Design review of a minibinder against a Microbacterium FCD domain protein

The starting design was a 90-residue helical minibinder that lay with its third and fourth helices against a mostly helical surface of an FCD domain protein from Microbacterium. All structures and binding outcomes described here were computed, and none was measured.

Target sequence: MEHGLVEVHRNGATRVAPLDFDQIRDAIALFGDSWIGSVRHAMPQIREDDVAYLVELTDDMSAAGQARDVLAYGVALRAIAIGFARLEGNALRESVIELLGPQIRRFTQRSGGAFDWTASERSTREIREAIVRRDAVQTRAALVILFDDVLPGVVDRTAARGR

Starting binder sequence: DDDEDEKKLKKAEELAKSDDIDDLEKAIDLLFYLASSGFADDDDKKSELRPLFRAIVKKFFKFADDGGNDEDIEKEMAKKVIKILKILYN

The predicted pose of the binder on its target:
Amino acid sequence: MEHGLVEVHRNGATRVAPLDFDQIRDAIALFGDSWIGSVRHAMPQIREDDVAYLVELTDDMSAAGQARDVLAYGVALRAIAIGFARLEGNALRESVIELLGPQIRRFTQRSGGAFDWTASERSTREIREAIVRRDAVQTRAALVILFDDVLPGVVDRTAARGR
Amino acid sequence: DDDEDEKKLKKAEELAKSDDIDDLEKAIDLLFYLASSGFADDDDKKSELRPLFRAIVKKFFKFADDGGNDEDIEKEMAKKVIKILKILYN
């Protein structure tokens, strides 16, 4: 029988690499930390034109949520984070956020059915309101909920579905 | 060799808890070595480096925010942080 052993592995031509959910979780956590860290320094420098721009991006994020468009949601999320890093003027923090972009894209491409849109839209509304008020404390608190609770929940549900 | 790499990992974890910027620089150097070595060829071992990296980055930005006095040291540390990030996430 050992002479007749059959390779049970499919060849790479039909394989899709398994998602690395630990890497995705770690990337989301680092992305969130970086954005939260930028808020303290960005808000004292924020001008009315900056508020208008960031509010527009949160409106894009809300529209994506209403359309249940995870990819558009991820684009808006990243754009707002970049906006805060640029307002801060911290080139290293901006680079960290930008270089995590591929991981954020993999997350959104693989997590479509796992989103809690009610919780996500609540977070978007809270972020928007905090930006309008130029409130660094409220902005960071909303981001903590988003990155410590809402998005990790999406990853966990995605992992449970995809195995 | 594997024992030495595990000792380096434990030392980097200890150094990352310190409030001394020189200890953070040592932690970054150890992490860069581990990320660039055969240690990180093992997916499970590489995955252990990411939470450590997150803690190091958080501490680095805290030092930068608090107004560290050694700008040349911070610049060199930032370059290594970006290199480690590319290794661990690309």
């Amino acid at each position: 029988m050992e002479h007749g052993l059959v390779e049970v592995h499919r060849n790479g031509a039909t394989r899709v690499a398994p998602l690395d959910f630990d890497q995705i979780r770690d990337a989301i956590a680092l992305f969130g930390d970086s954005w939260i860290g930028s808020v303290r320094h960005a808000m004292p420098q924020i001008r009315e034109d900056d508020v208008a721009y960031l509010v527009e991006l949160t409106d894009d994020m809300s529209a994506a949520g209403q359309a249940r468009d995870v990819l558009a949601y991820g684009v808006a999320l990243r754009a707002i984070a970049i906006g805060f890093a640029r307002l801060e003027g911290n080139a290293l923090r901006e680079s960290v956020i930008e270089l995590l972009g591929p991981q954020i894209r993999r997350f959104t491409q693989r997590s479509g059915g796992a989103f809690d849109w009610t919780a996500s839209e609540r977070s978007t509304r809270e972020i928007r309101e905090a930006i309008v008020r130029r409130d660094a404390v409220q902005t960071r608190a909303a981001l903590v909920i988003l990155f410590d609770d809402v998005l990790p929940g999406v990853v966990d549900r995605t992992a449970a579905r995809g195995r | 060799d594997d024992d030495e790499d595990e000792k380096k990992l434990k030392k980097a974890e200890e150094l990352a808890k310190s409030d001394d910027i020189d200890d953070l620089e040592k932690a970054i150097d150890l992490l860069f070595y581990l990320a660039s070595s055969g240690f990180a060829d093992d997916d499970d071992k590489k995955s252990e480096l990411r939470p450590l990296f997150r803690a190091i980055v958080k501490k680095f930005f805290k030092f930068a925010d608090d107004g560290g006095n050694d700008e040349d040291i911070e610049k060199e540390m930032a370059k290594k942080v970006i290199k480690i990030l590319k290794i661990l996430y690309n």

The middle of the interface was hydrophobic. The binder's Phe53, Val57, Phe60 and Phe61 on the third helix, with Ala78, Ile82 and Leu85 on the fourth, covered the target's Leu30, Leu92, Val96, Leu99 and Leu100. Around this patch, the binder's Arg50, Arg54 and Asp65 formed salt bridges with the target's Asp20, Asp33 and Arg93, respectively. The binder's Tyr89, in the C-terminal loop, rested between two target helices. Each variant was made from the baseline, meaning the best design up to that point, and compared with it.

The first variant combined Arg50Met and Tyr89Asp. Besides pairing with the target's Asp20, Arg50 had lain against its Gln23 and Asp26. Tyr89 had touched the target's Gln23, Asp26, Ala27, Leu100 and Gln103, with a backbone hydrogen bond to Gln103. The result was a large predicted loss, and the binder could no longer be placed reliably. Removing a positive charge and adding a negative one near target aspartates probably suited this surface poorly, though the two effects could not be separated.

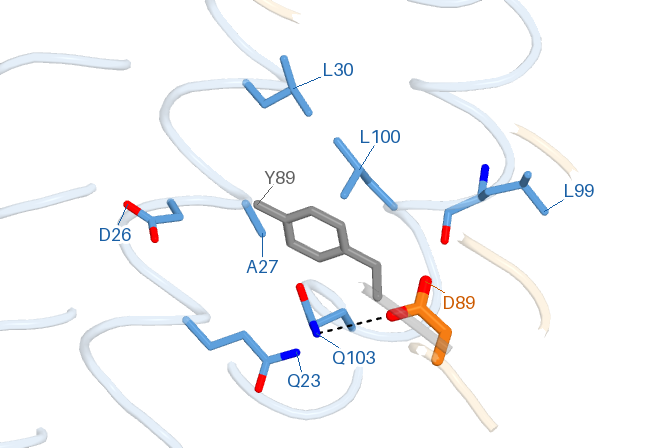
Tyr89Asp beside the target's Gln23, Asp26, Leu100 and Gln103, with the old side chain in gray, the new one in orange and target residues in blue. Here and below, any dashes link polar atoms that lie close in one sampled model; the text goes by what most predictions agree on, which may be fewer bonds.

Arg50Lys, made alone, put a different positive side chain where arginine had bridged to the target's Asp20. It too brought a large predicted loss, with no dependable model of the complex. Charge alone was evidently insufficient. Arginine reaches farther than lysine and ends in a flat group able to donate several hydrogen bonds, and this site may need that geometry.

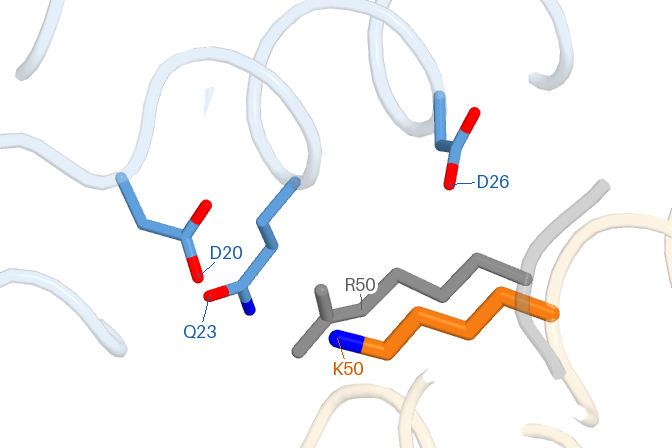
Arg50Lys with the target's Asp20, Gln23 and Asp26.

Arg50Ser and Tyr89Arg together changed both binder residues that had leaned on the target's Gln23 and Asp26. Predicted binding fell sharply, and the binder's position was left uncertain. Serine is too short to do the work of Arg50, and an arginine at 89 apparently could not make up for it, although its own effect was not isolated.

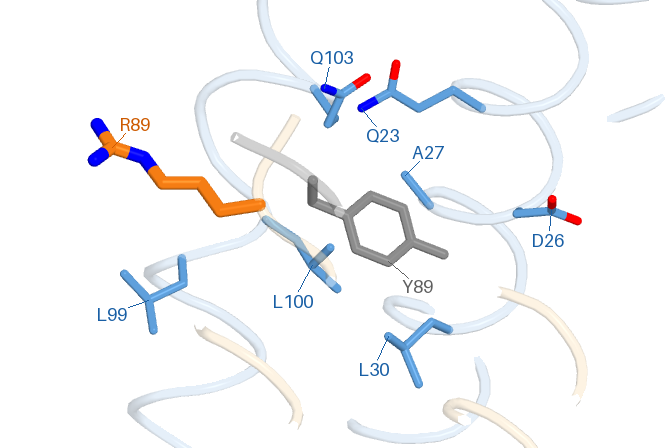
Tyr89Arg, with the variant laid onto the earlier design's pose, near the target's Gln23, Asp26, Leu100 and Gln103.

Tyr89Gln exchanged only the ring that had spanned the gap from the target's Ala27 to its Leu100 and Gln103. This was enough for a large predicted loss, again without a trustworthy bound arrangement. Glutamine can form hydrogen bonds but has no broad nonpolar face, which suggests that the tyrosine mattered for the space it filled.

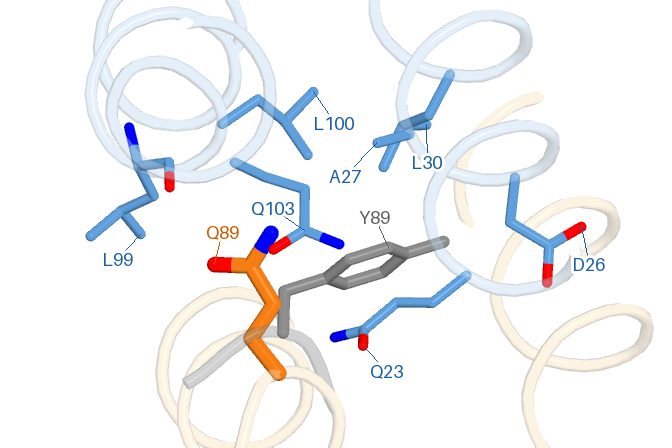
Tyr89Gln with the target's Asp26, Ala27, Leu100 and Gln103.

Arg54Val came with Phe60Leu. Arg54 had touched the target's Ala29 and paired with Asp33, while Phe60 had rested on the target's Leu92. The predicted loss was large, and no convincing complex emerged. Valine cannot form the salt bridge and leucine offers less surface than phenylalanine, so either replacement could have been responsible.

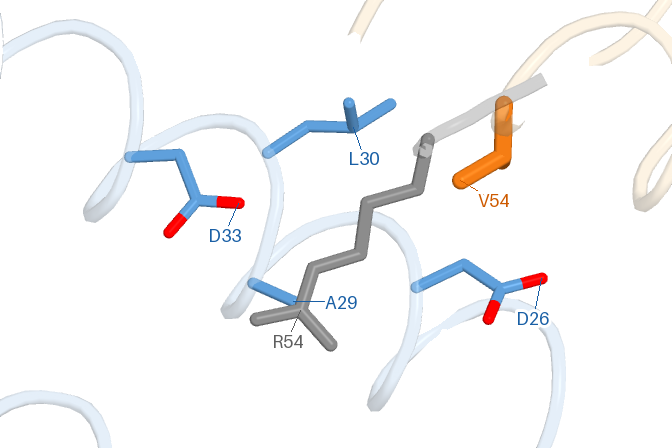
Arg54Val with the target's Asp26, Ala29, Leu30 and Asp33.

Asp43Lys reversed a charge on the third helix, at a position with no consistent target contact. It gave a predicted gain and became the baseline. The lysine only grazed the target's Asp20, while the binder's Arg50 acquired a hydrogen bond to the target's Gln23. With so little direct contact, the benefit may have come from a better charge match with this acidic end of the site.

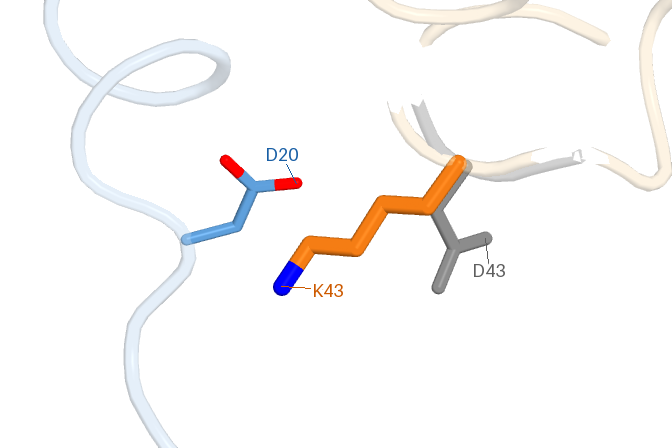
Asp43Lys with the target's Asp20.

Pro51Lys and Ile82Lys were then introduced together. Pro51 had only brushed the target's Asp26, and Ile82 had sat against its Leu92 and Leu99. A predicted gain followed, and both lysines were carried forward. Lys51 formed a salt bridge with the target's Asp26, as did the binder's Arg50. Lys82 lay along the target's Ser95 and Leu99, showing how a lysine's hydrocarbon stem can cover a hydrophobic edge. Elsewhere, the binder's Phe61 reached the target's Ser34 and its Glu74 hydrogen-bonded to the target's Asn90, while its Asp65 lay less closely against the target's His41. The added charge pairing is a plausible reason, as is removing a proline from a helix, but neither replacement was tested alone.

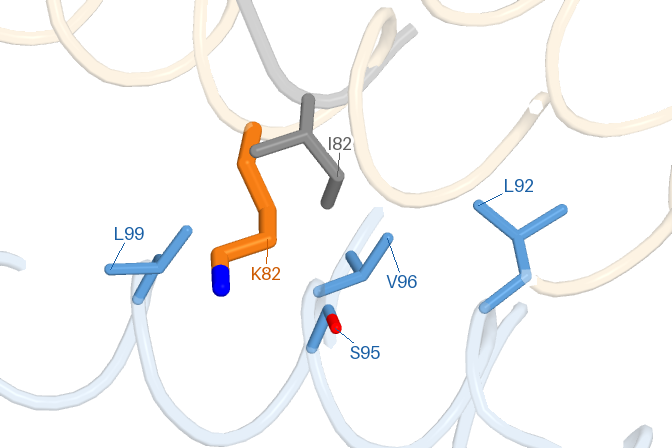
Ile82Lys with the target's Leu92, Ser95, Val96 and Leu99.

The next variant carried Lys58Leu and Asp65Glu. Lys58 had touched the target's Asp33 without forming a salt bridge. Asp65 had hydrogen-bonded to the target's His41 and paired with Arg93, close to the like charge of Glu88. The pair produced a predicted gain and joined the baseline. Leu58 still touched the target's Asp33, and Glu65 kept the Arg93 bridge, remained near Glu88 and lay against His41 in place of the hydrogen bond. The binder's Ser47 gained a hydrogen bond to the target's Asp26, and its Arg54 reached the target's Leu30. Less favorably, the binder's Asp44 approached the target's Asp22, and its Val57, Phe60 and Glu74 lost contacts. These mixed changes do not clearly explain the gain, though leucine and glutamate both favor helices and may have steadied the binder.

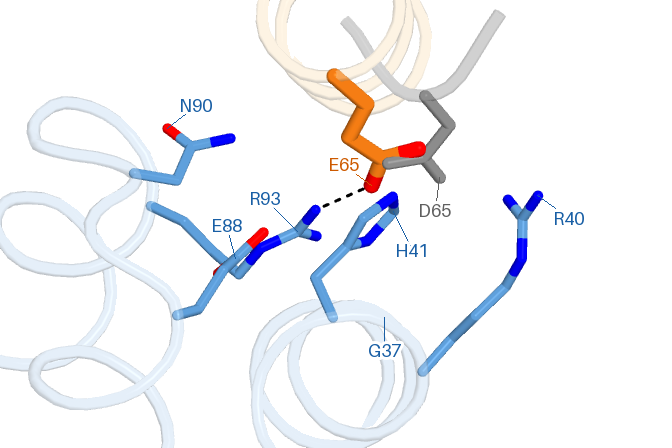
Asp65Glu with the target's His41, Glu88 and Arg93.

Glu14Lys was paired with Val57Leu. Glu14, on the first helix, had made no lasting target contact, and Val57 by now only skimmed the target's Val96. This variant showed a predicted loss and was set aside. Lys14 stayed out of the interface, while Leu57 reached the target's Leu30 and the binder's Phe60 returned to the target's Leu92. However, the binder's Phe61 left the target's Ser34, and the binder's Asn90 lost a backbone hydrogen bond to the target's Arg106. The larger side chain may have shifted the fit, although an effect of the distant charge reversal cannot be excluded.

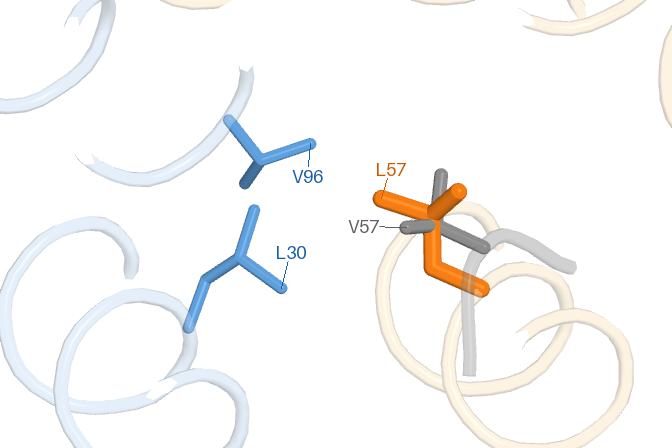
Val57Leu with the target's Leu30 and Val96.

In another variant, Arg54Leu accompanied Val81Leu. Arg54 had lain across the target's Ala29 and Leu30 while bridging to Asp33, and Val81 had touched the target's Leu92. The outcome was a large predicted loss, with no settled placement of the binder. As with valine at 54, the missing salt bridge is a likely cause, but crowding at 81 may have contributed.

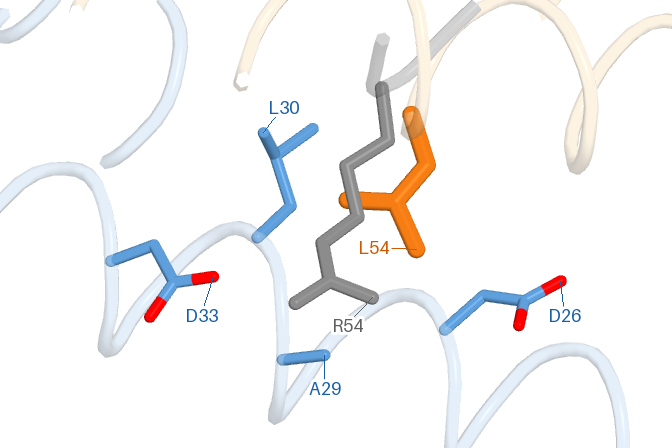
Arg54Leu with the target's Ala29, Leu30 and Asp33.

Tyr89Phe removed just the hydroxyl from a residue that touched the target's Gln23, Asp26, Ala27, Leu100 and Gln103 and now hydrogen-bonded to the backbone of Asp26. Predicted binding was essentially unchanged, so the baseline kept its tyrosine. Phe89 gave up that hydrogen bond and the Gln23 contact, held the others and added the target's Leu30. Set beside the glutamine result, this pointed to the aromatic ring as the important feature and the hydroxyl as dispensable.

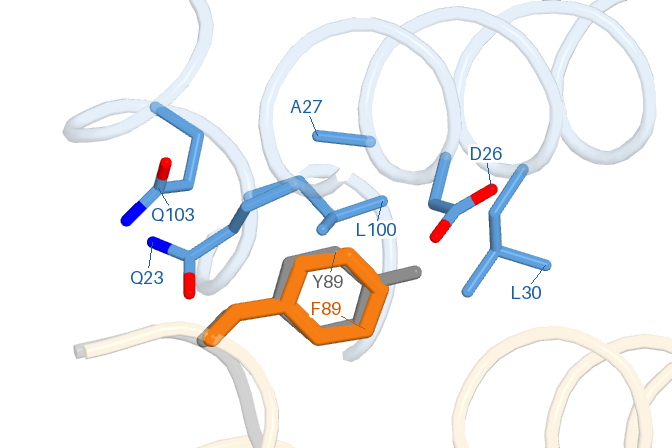
Tyr89Phe with the target's Asp26, Ala27, Leu30, Leu100 and Gln103.

Tyr89Phe was tried again at the same site, this time with Phe61Asn. Phe61 had been in contact with the target's Ser34, Leu92, Arg93 and Val96. Together they gave a predicted loss. Phe89 stayed in place, while Asn61 hydrogen-bonded to the target's Asn90 and, of its former neighbors, kept only Arg93. The binder's Val57 and Phe60 regained contacts, but its Ser47 and Asn90 lost their hydrogen bonds. Because Tyr89Phe alone had been neutral, the loss probably came from position 61, where a small polar group could not replace the ring's hydrophobic coverage.

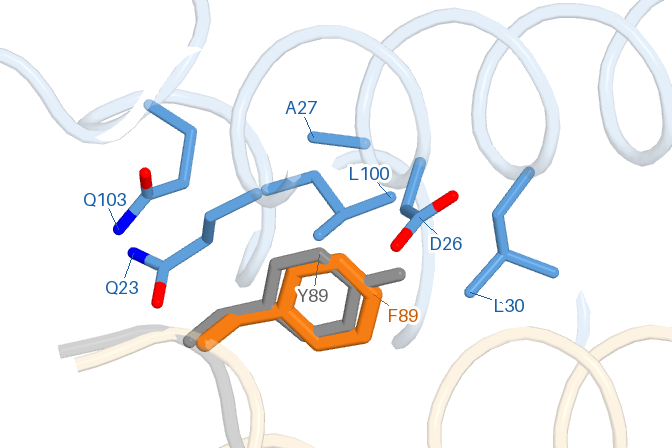
Tyr89Phe in the variant that also carried Phe61Asn, with the target's Gln23, Asp26, Leu30, Leu100 and Gln103.

Phe61Leu put an aliphatic side chain in the same place between the target's Ser34 and Val96, and came with Met77Gln, at a position without regular target contact. A large predicted loss resulted. Leu61 still touched the target's Leu92 and Arg93 but reached neither Ser34 nor Val96, and Gln77 stayed out of the interface. The binder's Ser47 and Tyr89 also lost their hydrogen bonds to the target's Asp26, though Tyr89 gained a backbone one to Gln103. Reduced coverage at 61 fits both replacements tried there, but does not explain why this variant fell further than the asparagine one. Met77Gln may have disturbed the binder's own packing.

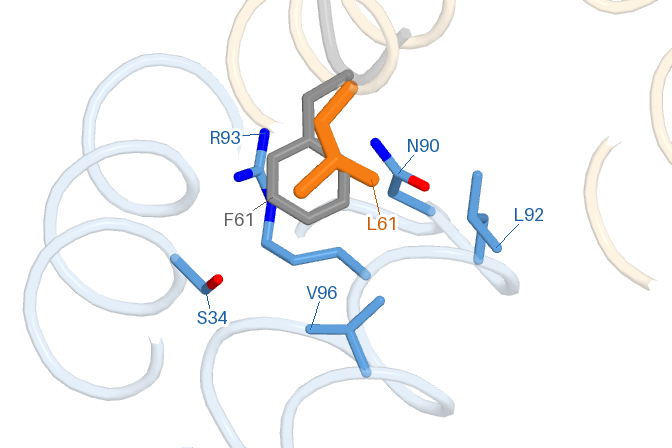
Phe61Leu with the target's Ser34, Leu92, Arg93 and Val96.

Glu65Phe was combined with Ala78Ser. Glu65 had rested on the target's His41 and paired with Arg93 near Glu88, whereas Ala78 had made only glancing contact with the target's Leu92. The combination registered a predicted loss. Phe65 found no stable target partner, and Ser78 remained as marginal as the alanine. Losing the salt bridge probably outweighed any relief from repulsion by the target's Glu88, although the serine's share is unknown.

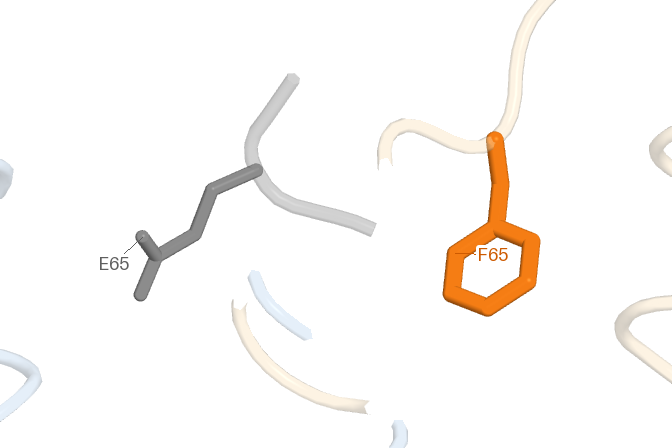
Glu65Phe, with the old binder laid onto the new pose and no target residue close enough to be drawn.

Arg50Thr and Arg54Tyr were made together. Arg50 had hydrogen-bonded to the target's Gln23 and paired with Asp26, and Arg54 had covered the target's Ala29 and Leu30 while pairing with Asp33. The predicted loss was large, and the modelled binder had no reliable position. Neither new residue carries a positive charge, so the loss of the salt bridges is a likely reason, in keeping with the earlier variants at both positions.

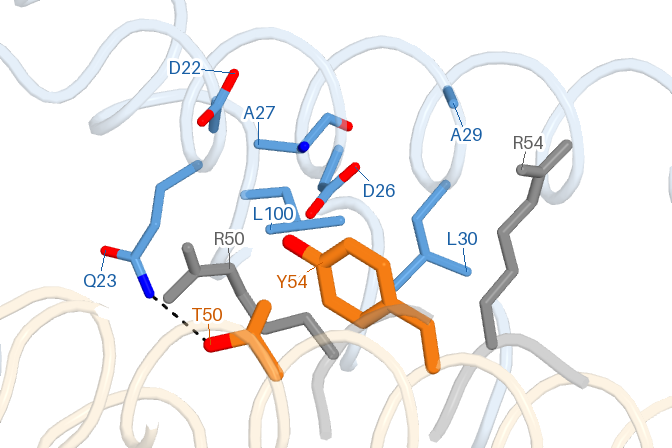
Arg54Tyr and Arg50Thr with the target's Gln23, Asp26, Ala29 and Leu30.

The best design was therefore the baseline carrying Asp43Lys, Pro51Lys, Lys58Leu, Asp65Glu and Ile82Lys. It represented a large predicted gain over the start, with a confidently modelled interface.

Final binder sequence: DDDEDEKKLKKAEELAKSDDIDDLEKAIDLLFYLASSGFADDKDKKSELRKLFRAIVLKFFKFAEDGGNDEDIEKEMAKKVKKILKILYN

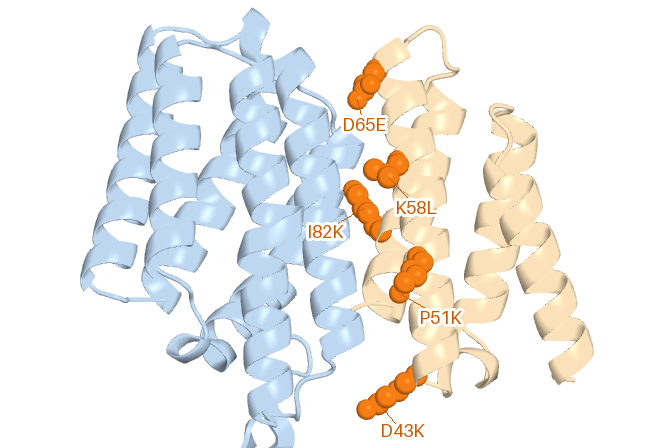
The final complex, with the target in pale blue, the binder in pale orange and side chains that differ from the start as orange spheres.

For this target, the predictions favor a hydrophobic center with well-matched charges around it. Facing the target's Asp20, Asp26 and Asp33, they favor positive binder residues: arginine specifically at 50, probably arginine at 54, and lysines at 43 and 51. At the other end, they favor an acidic residue at binder position 65 opposite the target's Arg93, with glutamate in the best design. Aromatic rings are preferred at binder position 89, where tyrosine or phenylalanine fits between the target's Ala27 and Leu100, and at 61, where phenylalanine spans the target's Ser34, Leu92 and Val96. The binder's Phe53, Val81 and Leu85 complete the hydrophobic center, and lysine at 82 and leucine at 58 are accommodated at its edges.

The predictions argue against replacing either of the binder's arginines at 50 and 54, putting non-aromatic residues at 61 or 89, or trading the acid at 65 for a hydrophobe. Enlarging the valines at 57 or 81 also appeared only in variants with predicted losses. Of these preferences, those at 50 and 89 have the most direct support, because the evidence for most others came from paired replacements.